Biochemist: The target is bacterial 2-amino-4-hydroxy-6-hydroxymethyldihydropteridine pyrophosphokinase: MKTVYIALGSNLGDRVANLLQARERMQSSNLRLTRASSVYETEPRGLLDQPWFLNQVIEAETTLFPRQLLARLLKIEQEMGRQRLLPNGPRVIDLDILLFGNMVMHLPGLEVPHPRMAERRFVLEPLAELAPAIRHPRTGRSVREMLTEVTDQPVRRLTS

The starting minibinder is: MPTPEEREIIDLIFDPIGQLLFDAEDREVDRLRARGDERGARRVERIAARIQRFLERIYDRLTA

Computed backbone of the complex, before any changes:
Amino acid sequence: MKTVYIALGSNLGDRVANLLQARERMQSSNLRLTRASSVYETEPRGLLDQPWFLNQVIEAETTLFPRQLLARLLKIEQEMGRQRLLPNGPRVIDLDILLFGNMVMHLPGLEVPHPRMAERRFVLEPLAELAPAIRHPRTGRSVREMLTEVTDQPVRRLTS
Amino acid sequence: MPTPEEREIIDLIFDPIGQLLFDAEDREVDRLRARGDERGARRVERIAARIQRFLERIYDRLTA
């Protein structure tokens, strides 16, 4: 059984409902969600003229190997995302593996920890809410330390 | 405790084995549920779960 952290993002449709549905689809006997961060609103990266994202991180326990977890997340994305309505448009849901226990893997189509997590405030802010002291297994830096290095991206908690 | 090189080999071996089990279970469960055989589908899930736990134990011992 390994503890994993998964990032969720949505910038199309009812974004809050999309995050909820994704979490419901993830919940199973081999992937048990234990905690969810607050939801954050963030500016999209890399693409012009996209709606703002809602972002969340969840903590889960799993018996899956990393590629099996990735395959499951991709299947959930496909089931929630329609056939393409607009080319290169916003996505109903994005699901990314951030951390998978203390594993460091770099295989074709599978990189754990997520290669860009340390550069993304929209990942680090919600992750720090759950696990500020967890260390990146390759660099040894804590989530709190990584967060101090990322200051230029707007991130706003959407609280209750 | 394995060396970094040994760990890479273990991961290269286990990655396709784990995926093969996952794909086979998914395909067979989908087939059985499509014909309404829920009892058969749950049996496949239970067998796959036993195999998964065995693979996990071996992996953990090799990487300890």
């Amino acid at each position: 059984m390994k503890t994993v952290y998964i990032a969720l993002g949505s910038n199309l449709g009812d974004r809050v409902a999309n995050l909820l549905q994704a979490r419901e689809r993830m919940q199973s006997s081999n992937l048990r969600l234990t905690r969810a961060s607050s939801v954050y609103e963030t500016e999209p990266r890399g693409l012009l003229d996209q709606p703002w994202f809602l972002n969340q991180v969840i903590e889960a326990e799993t018996t899956l190997f990393p590629r099996q977890l990735l395959a499951r997340l991709l299947k959930i994305e496909q089931e929630m995302g329609r056939q393409r309505l607009l080319p290169n448009g916003p996505r109903v849901i994005d699901l990314d593996i951030l951390l998978f226990g203390n594993m460091v893997m770099h295989l074709p189509g599978l990189e754990v920890p997520h290669p860009r997590m340390a550069e993304r405030r929209f990942v680090l802010e919600p992750l720090a809410e759950l696990a500020p002291a967890i260390r990146h297994p390759r660099t040894g830096r804590s989530v709190r330390e990584m967060l101090t290095e990322v200051t230029d991206q707007p991130v706003r908690r959407l609280t209750s | 405790m394995p060396t970094p090189e040994e760990r890479e080999i273990i991961d290269l071996i286990f990655d396709p084995i784990g995926q093969l089990l996952f794909d086979a279970e998914d395909r067979e469960v989908d087939r059985l549920r499509a014909r309404g055989d829920e009892r058969g589908a749950r049996r496949v899930e239970r067998i796959a779960a036993r195999i998964q736990r065995f693979l996990e134990r071996i992996y953990d011992r090799l990487t300890a």

Structural biologist: Every structure and every change in binding here is a prediction, not a measurement.

Biochemist: Binder D15 forms a salt bridge with target R67 and touches L107. Say whether D15N raises predicted binding.

Structural biologist: It doesn't; it lowers it sharply. No reliable pose emerges. Asparagine keeps the size but drops the charge, so the salt bridge probably matters.

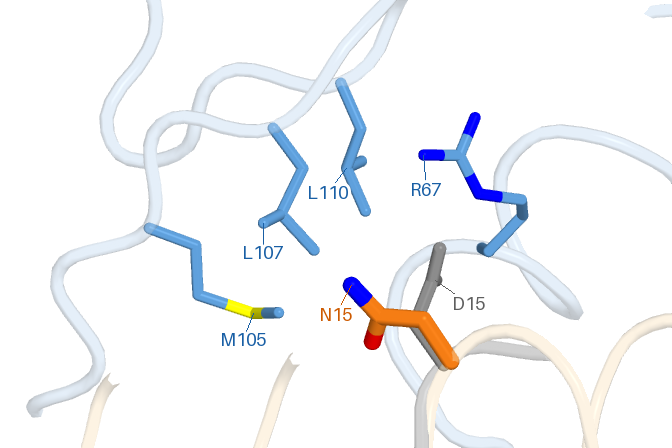
D15N laid onto the earlier pose, with the old side chain gray, the new one orange, and target R67, M105, L107 and L110 blue. Only one of the repeated predictions is pictured each time, with dashes for its possible hydrogen bonds; a bond that most other predictions lack is treated as absent in the text.

Biochemist: Binder D11 rests against target M105. Is the effect of D11E on predicted affinity positive, negative, or null?

Structural biologist: Negative. E11 still meets M105, but despite a new contact with target T63, neighboring binder residues lose packing on L107 and R67. The longer side chain may unsettle that stretch.

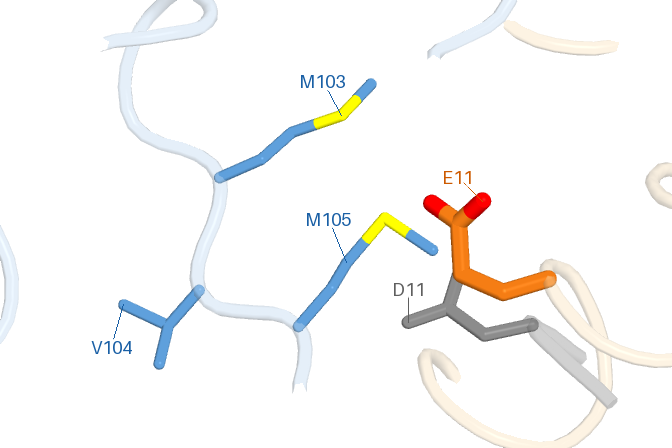
D11E beside target M103, V104 and M105.

Biochemist: Binder Q19 lies against target R67. With Q19L, would the model show a poorer binder?

Structural biologist: No, a better one, which becomes the baseline. L19 keeps that contact, and binder D26 gains packing against target K75. Leucine may better suit the hydrocarbon stem of arginine.

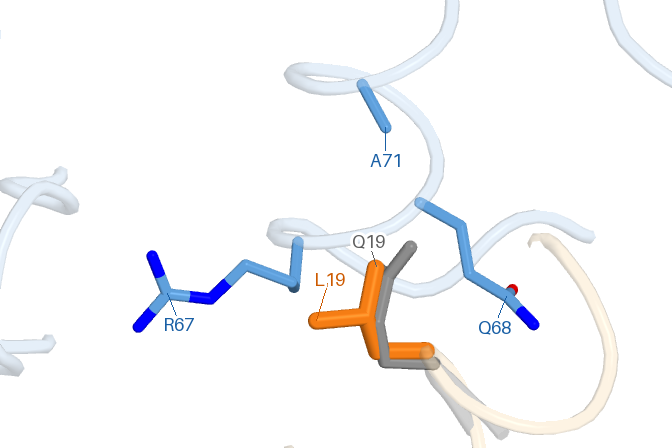
Q19L with target R67, Q68 and A71.

Biochemist: Binder F14 leans on target F65. Does F14K weaken or strengthen predicted binding?

Structural biologist: It weakens it greatly, leaving no dependable pose. A charged lysine is probably a poor replacement for one aromatic ring packed against another.

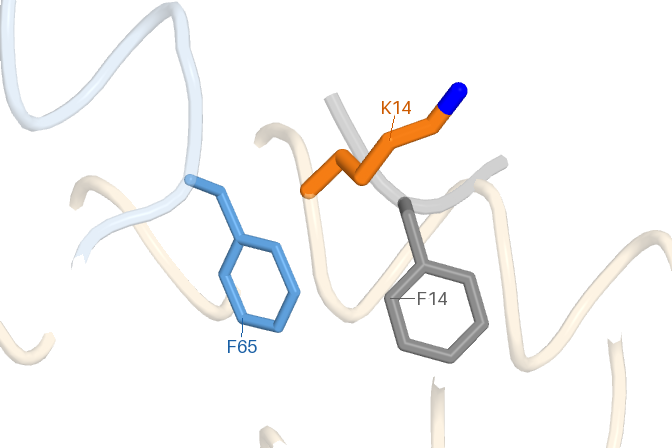
F14K next to target F65.

Biochemist: Binder D11, D15 and L19 together cover target M105, L107 and R67. Say whether D11F+D15Y+L19T raises computed binding.

Structural biologist: It doesn't; binding falls steeply, and the binder cannot be placed with confidence. Losing D15's charge might suffice, but this design doesn't separate the substitutions.

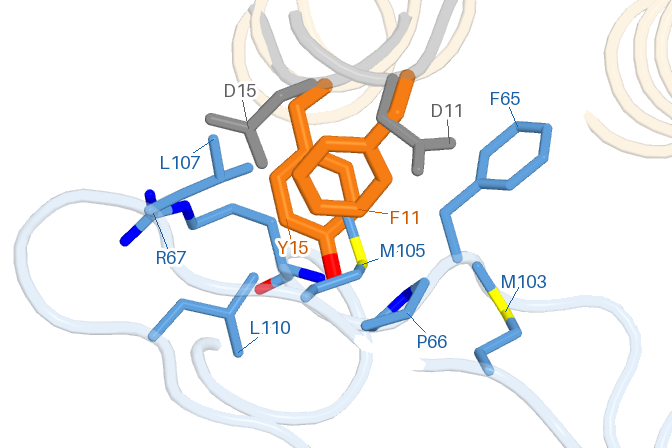
D15Y and D11F laid onto the earlier pose, near target F65, R67, M105 and L107.

Biochemist: Binder E5 has no stable contact, D30 pairs with target K75, and Q52 hydrogen-bonds to target Q68 and the T63 backbone. Is the predicted effect of E5R+D30E+Q52N positive, negative, or null?

Structural biologist: Positive, and all three join the baseline. N52 keeps both hydrogen bonds with a shorter side chain, R5 and E30 make no lasting contact, and binder E56 loses packing on target T63. These contacts don't explain the gain.

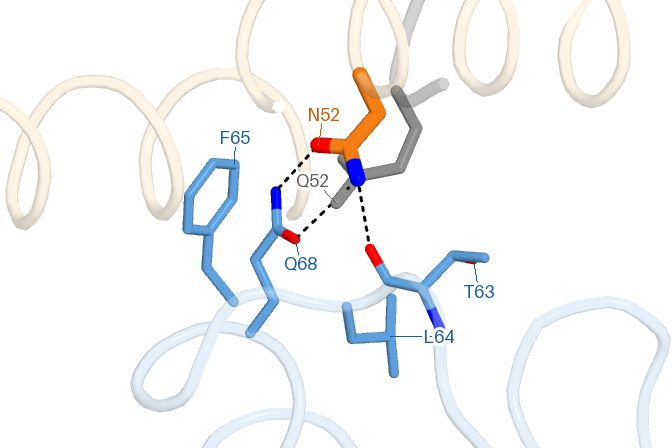
Q52N among target T63, L64, F65 and Q68.

Biochemist: Binder D15 still pairs with target R67 and touches L107. Suppose D15N were present in this baseline. Would you expect a poorer binder?

Structural biologist: Yes, a far poorer one. N15 touches both residues and hydrogen-bonds to R67's backbone, but that apparently cannot replace the salt bridge.

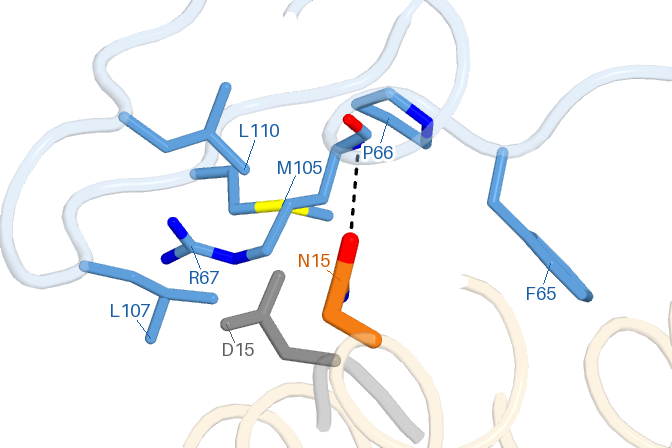
D15N with target R67, M105, L107 and their neighbors.

Biochemist: Binder E30 has no steady partner, N52 bonds to target T63 and Q68, and L55 touches target F65. Does E30D+N52L+L55V weaken or strengthen modelled binding?

Structural biologist: It weakens it severely, and the pose is uncertain. Leucine cannot make the amide's hydrogen bonds, and valine may fall short of F65; either could contribute.

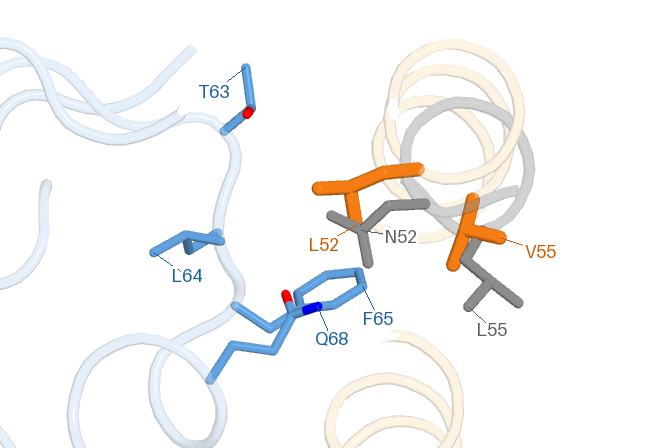
N52L and L55V near target T63, L64, F65 and Q68.

Biochemist: Binder L19 contacts target R67, with E30 and N52 as before. Say whether L19N+E30D+N52Q raises predicted binding.

Structural biologist: It doesn't; it lowers it greatly, with no trustworthy pose. D30 and Q52 appear in earlier baselines, so the short, polar N19 is the main suspect, though it isn't tested alone.

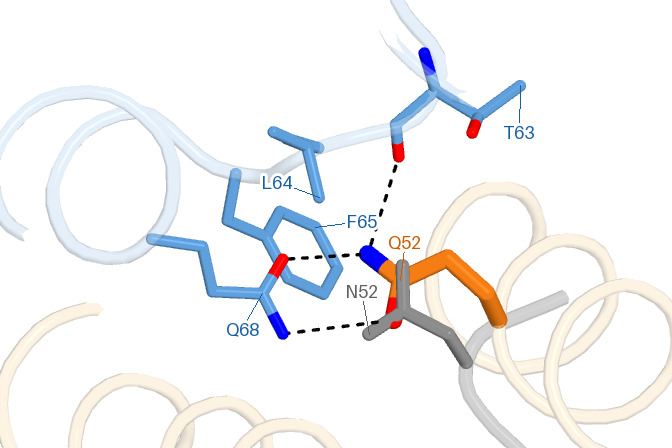
N52Q beside target T63, L64, F65 and Q68.

Biochemist: Binder F14 touches target F65, F22 lies across target Q68, A71 and R72, and E56 bonds to the target's M1 backbone. Is the effect of F14L+F22N+E56K on computed affinity positive, negative, or null?

Structural biologist: Strongly negative. The pose shifts: L14 only grazes F65, N22 touches Q68 and bonds to its backbone, and K56 rests on target T63, L64 and F65. Packing on target M105 and L107 disappears. Losing both rings plausibly contributes, but no substitution is isolated.

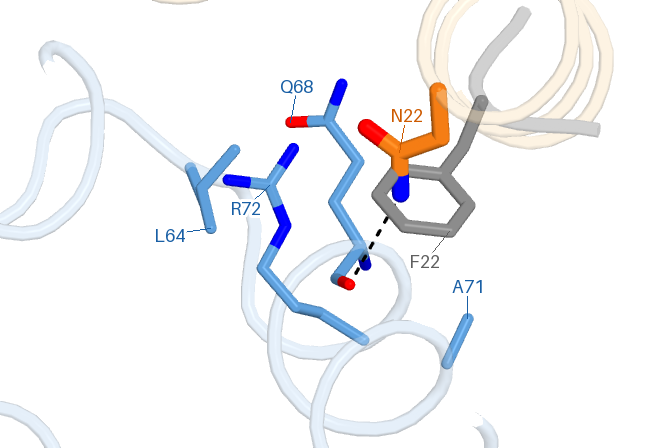
F22N with target L64, Q68, A71 and R72.

Biochemist: Suppose D15V replaced the binder aspartate that meets target R67 and L107. Would the prediction be a poorer binder?

Structural biologist: Yes, much poorer, without a convincing pose. Valine might suit L107, but it offers R67 no opposing charge.

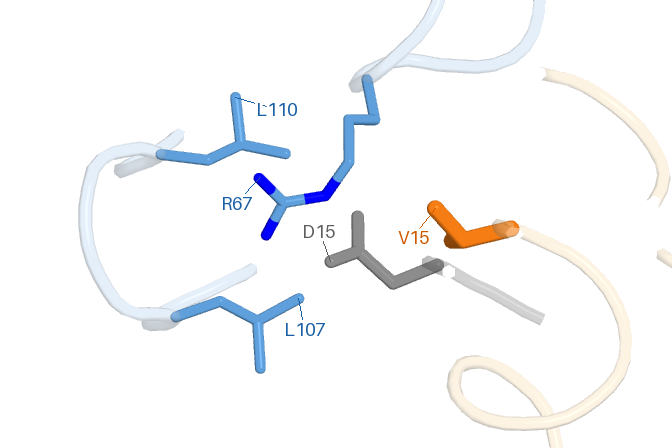
D15V near target R67, L107 and L110.

Biochemist: Binder F22 covers target Q68, A71 and R72. Does F22G weaken or strengthen predicted binding?

Structural biologist: It weakens it sharply. G22 hardly reaches Q68, and binder D26 loses its salt bridge to target K75. New contacts with target M1, K2 and T63 don't compensate. The ring's packing probably anchors this part of the helix.

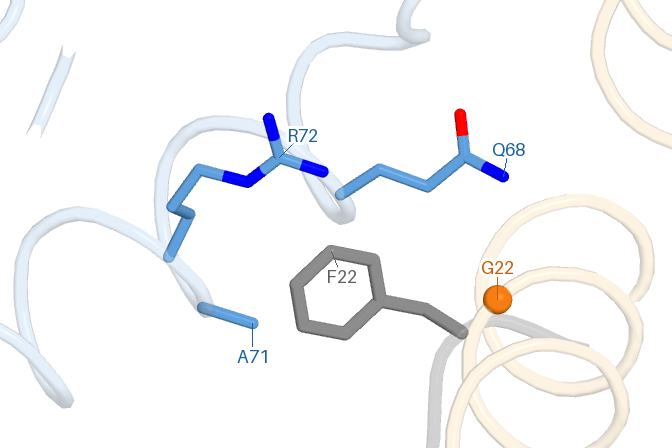
F22G facing target Q68, A71 and R72.

Biochemist: Binder D15 and L19 share target R67, while F22 covers the target helix just beyond it. Say whether D15L+L19M+F22L raises modelled binding.

Structural biologist: It doesn't; it drops a long way. In a shifted pose, L15 meets target F65 and R67, M19 meets Q68 and R72, and L22 meets L64. Binder D11 now pairs with R67, but the usual packing of binder D11, L12 and F14 is lost. Hydrophobic side chains alone apparently don't preserve the alignment.

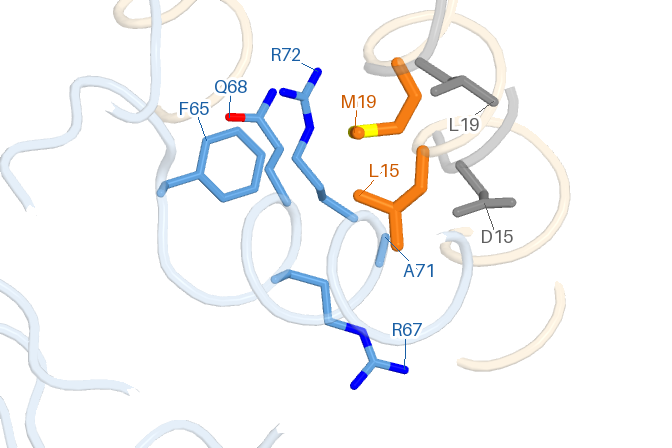
D15L and L19M, with the old binder laid onto the new pose, near target F65, R67, Q68 and R72.

Biochemist: F22A leaves a methyl where the binder's ring meets target Q68, A71 and R72. Is its effect on predicted affinity positive, negative, or null?

Structural biologist: Very negative. A22 reaches only Q68, and the salt bridge to target K75 again disappears. Alanine favors helices, so missing bulk explains both this and the glycine result better than flexibility does.

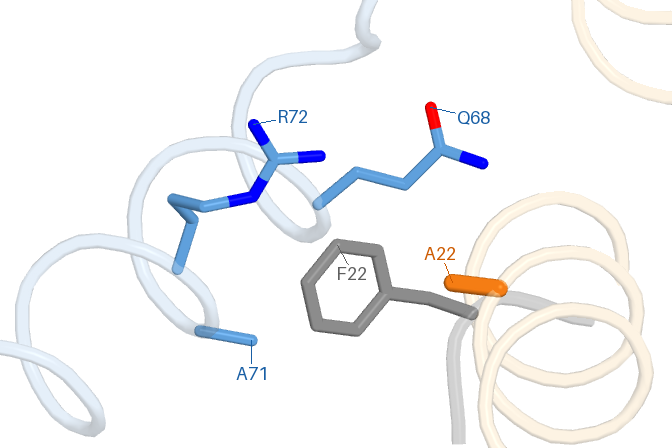
F22A facing target Q68, A71 and R72.

Biochemist: Suppose D15Q were present, at the binder's contact with target R67 and L107. Would you expect a poorer binder?

Structural biologist: Yes, far poorer. Q15 bonds to R67's backbone and touches target R67, M105, L107 and L110. Even this broader contact seems unable to make up for the charge.

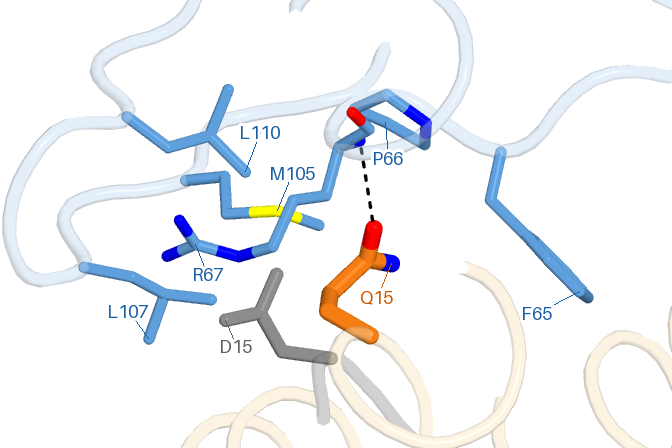
D15Q among target R67, M105, L107 and L110.

Biochemist: Binder D23 has no consistent target contact. Does D23I weaken or strengthen predicted binding?

Structural biologist: It strengthens it, giving a new baseline. I23 has no steady partner either, but binder L21 now touches target Q68 and F22 reaches target K75, while binder G18 loses its backbone bond to Q68. The effect may be indirect, perhaps through a steadier helix, since aspartate is a poor helix former.

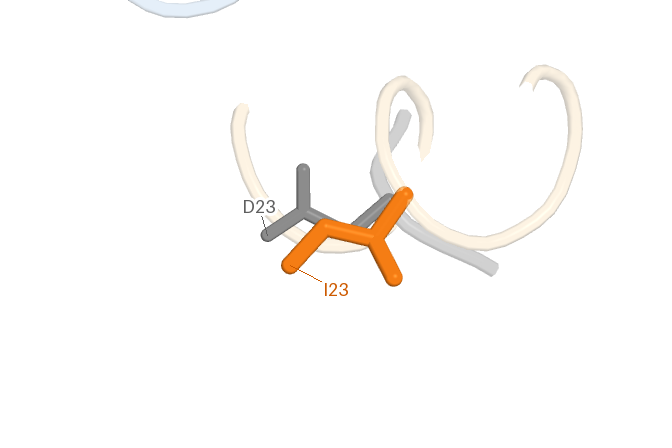
D23I, with no target residue close enough to be drawn.

Biochemist: Which design is best overall?

Structural biologist: The one carrying E5R+Q19L+D23I+D30E+Q52N, predicted to bind far better than the start, with a confidently modelled interface: MPTPREREIIDLIFDPIGLLLFIAEDREVERLRARGDERGARRVERIAARINRFLERIYDRLTA

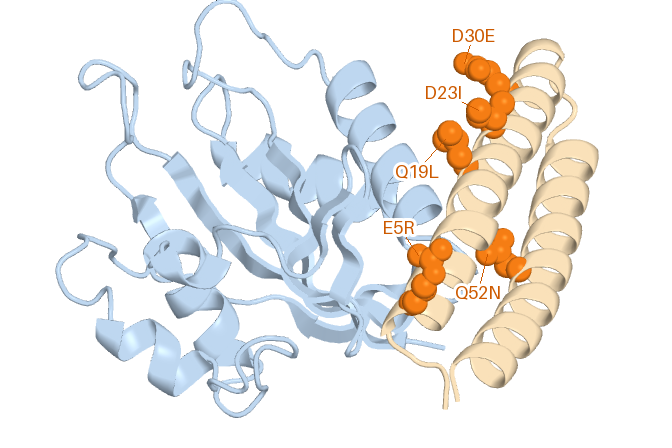
The final complex, with the target pale blue, the binder pale orange, and side chains that differ from the start as orange spheres.

Biochemist: What does this target want from a binder?

Structural biologist: The predictions most clearly favor three residues on the binder's first helix: negatively charged D15 against target R67, aromatic F14 against target F65, and bulky F22 across target A71 and R72. They also prefer leucine to glutamine at binder position 19, aspartate to glutamate at 11, and isoleucine to aspartate at 23, outside the contact surface.

On the second helix, they appear to favor an amide at 52 for target T63 and Q68, and leucine at 55 for F65, though that evidence comes from combined substitutions. They argue against neutralizing position 15, even for extra contacts, putting lysine at 14, or shrinking 22.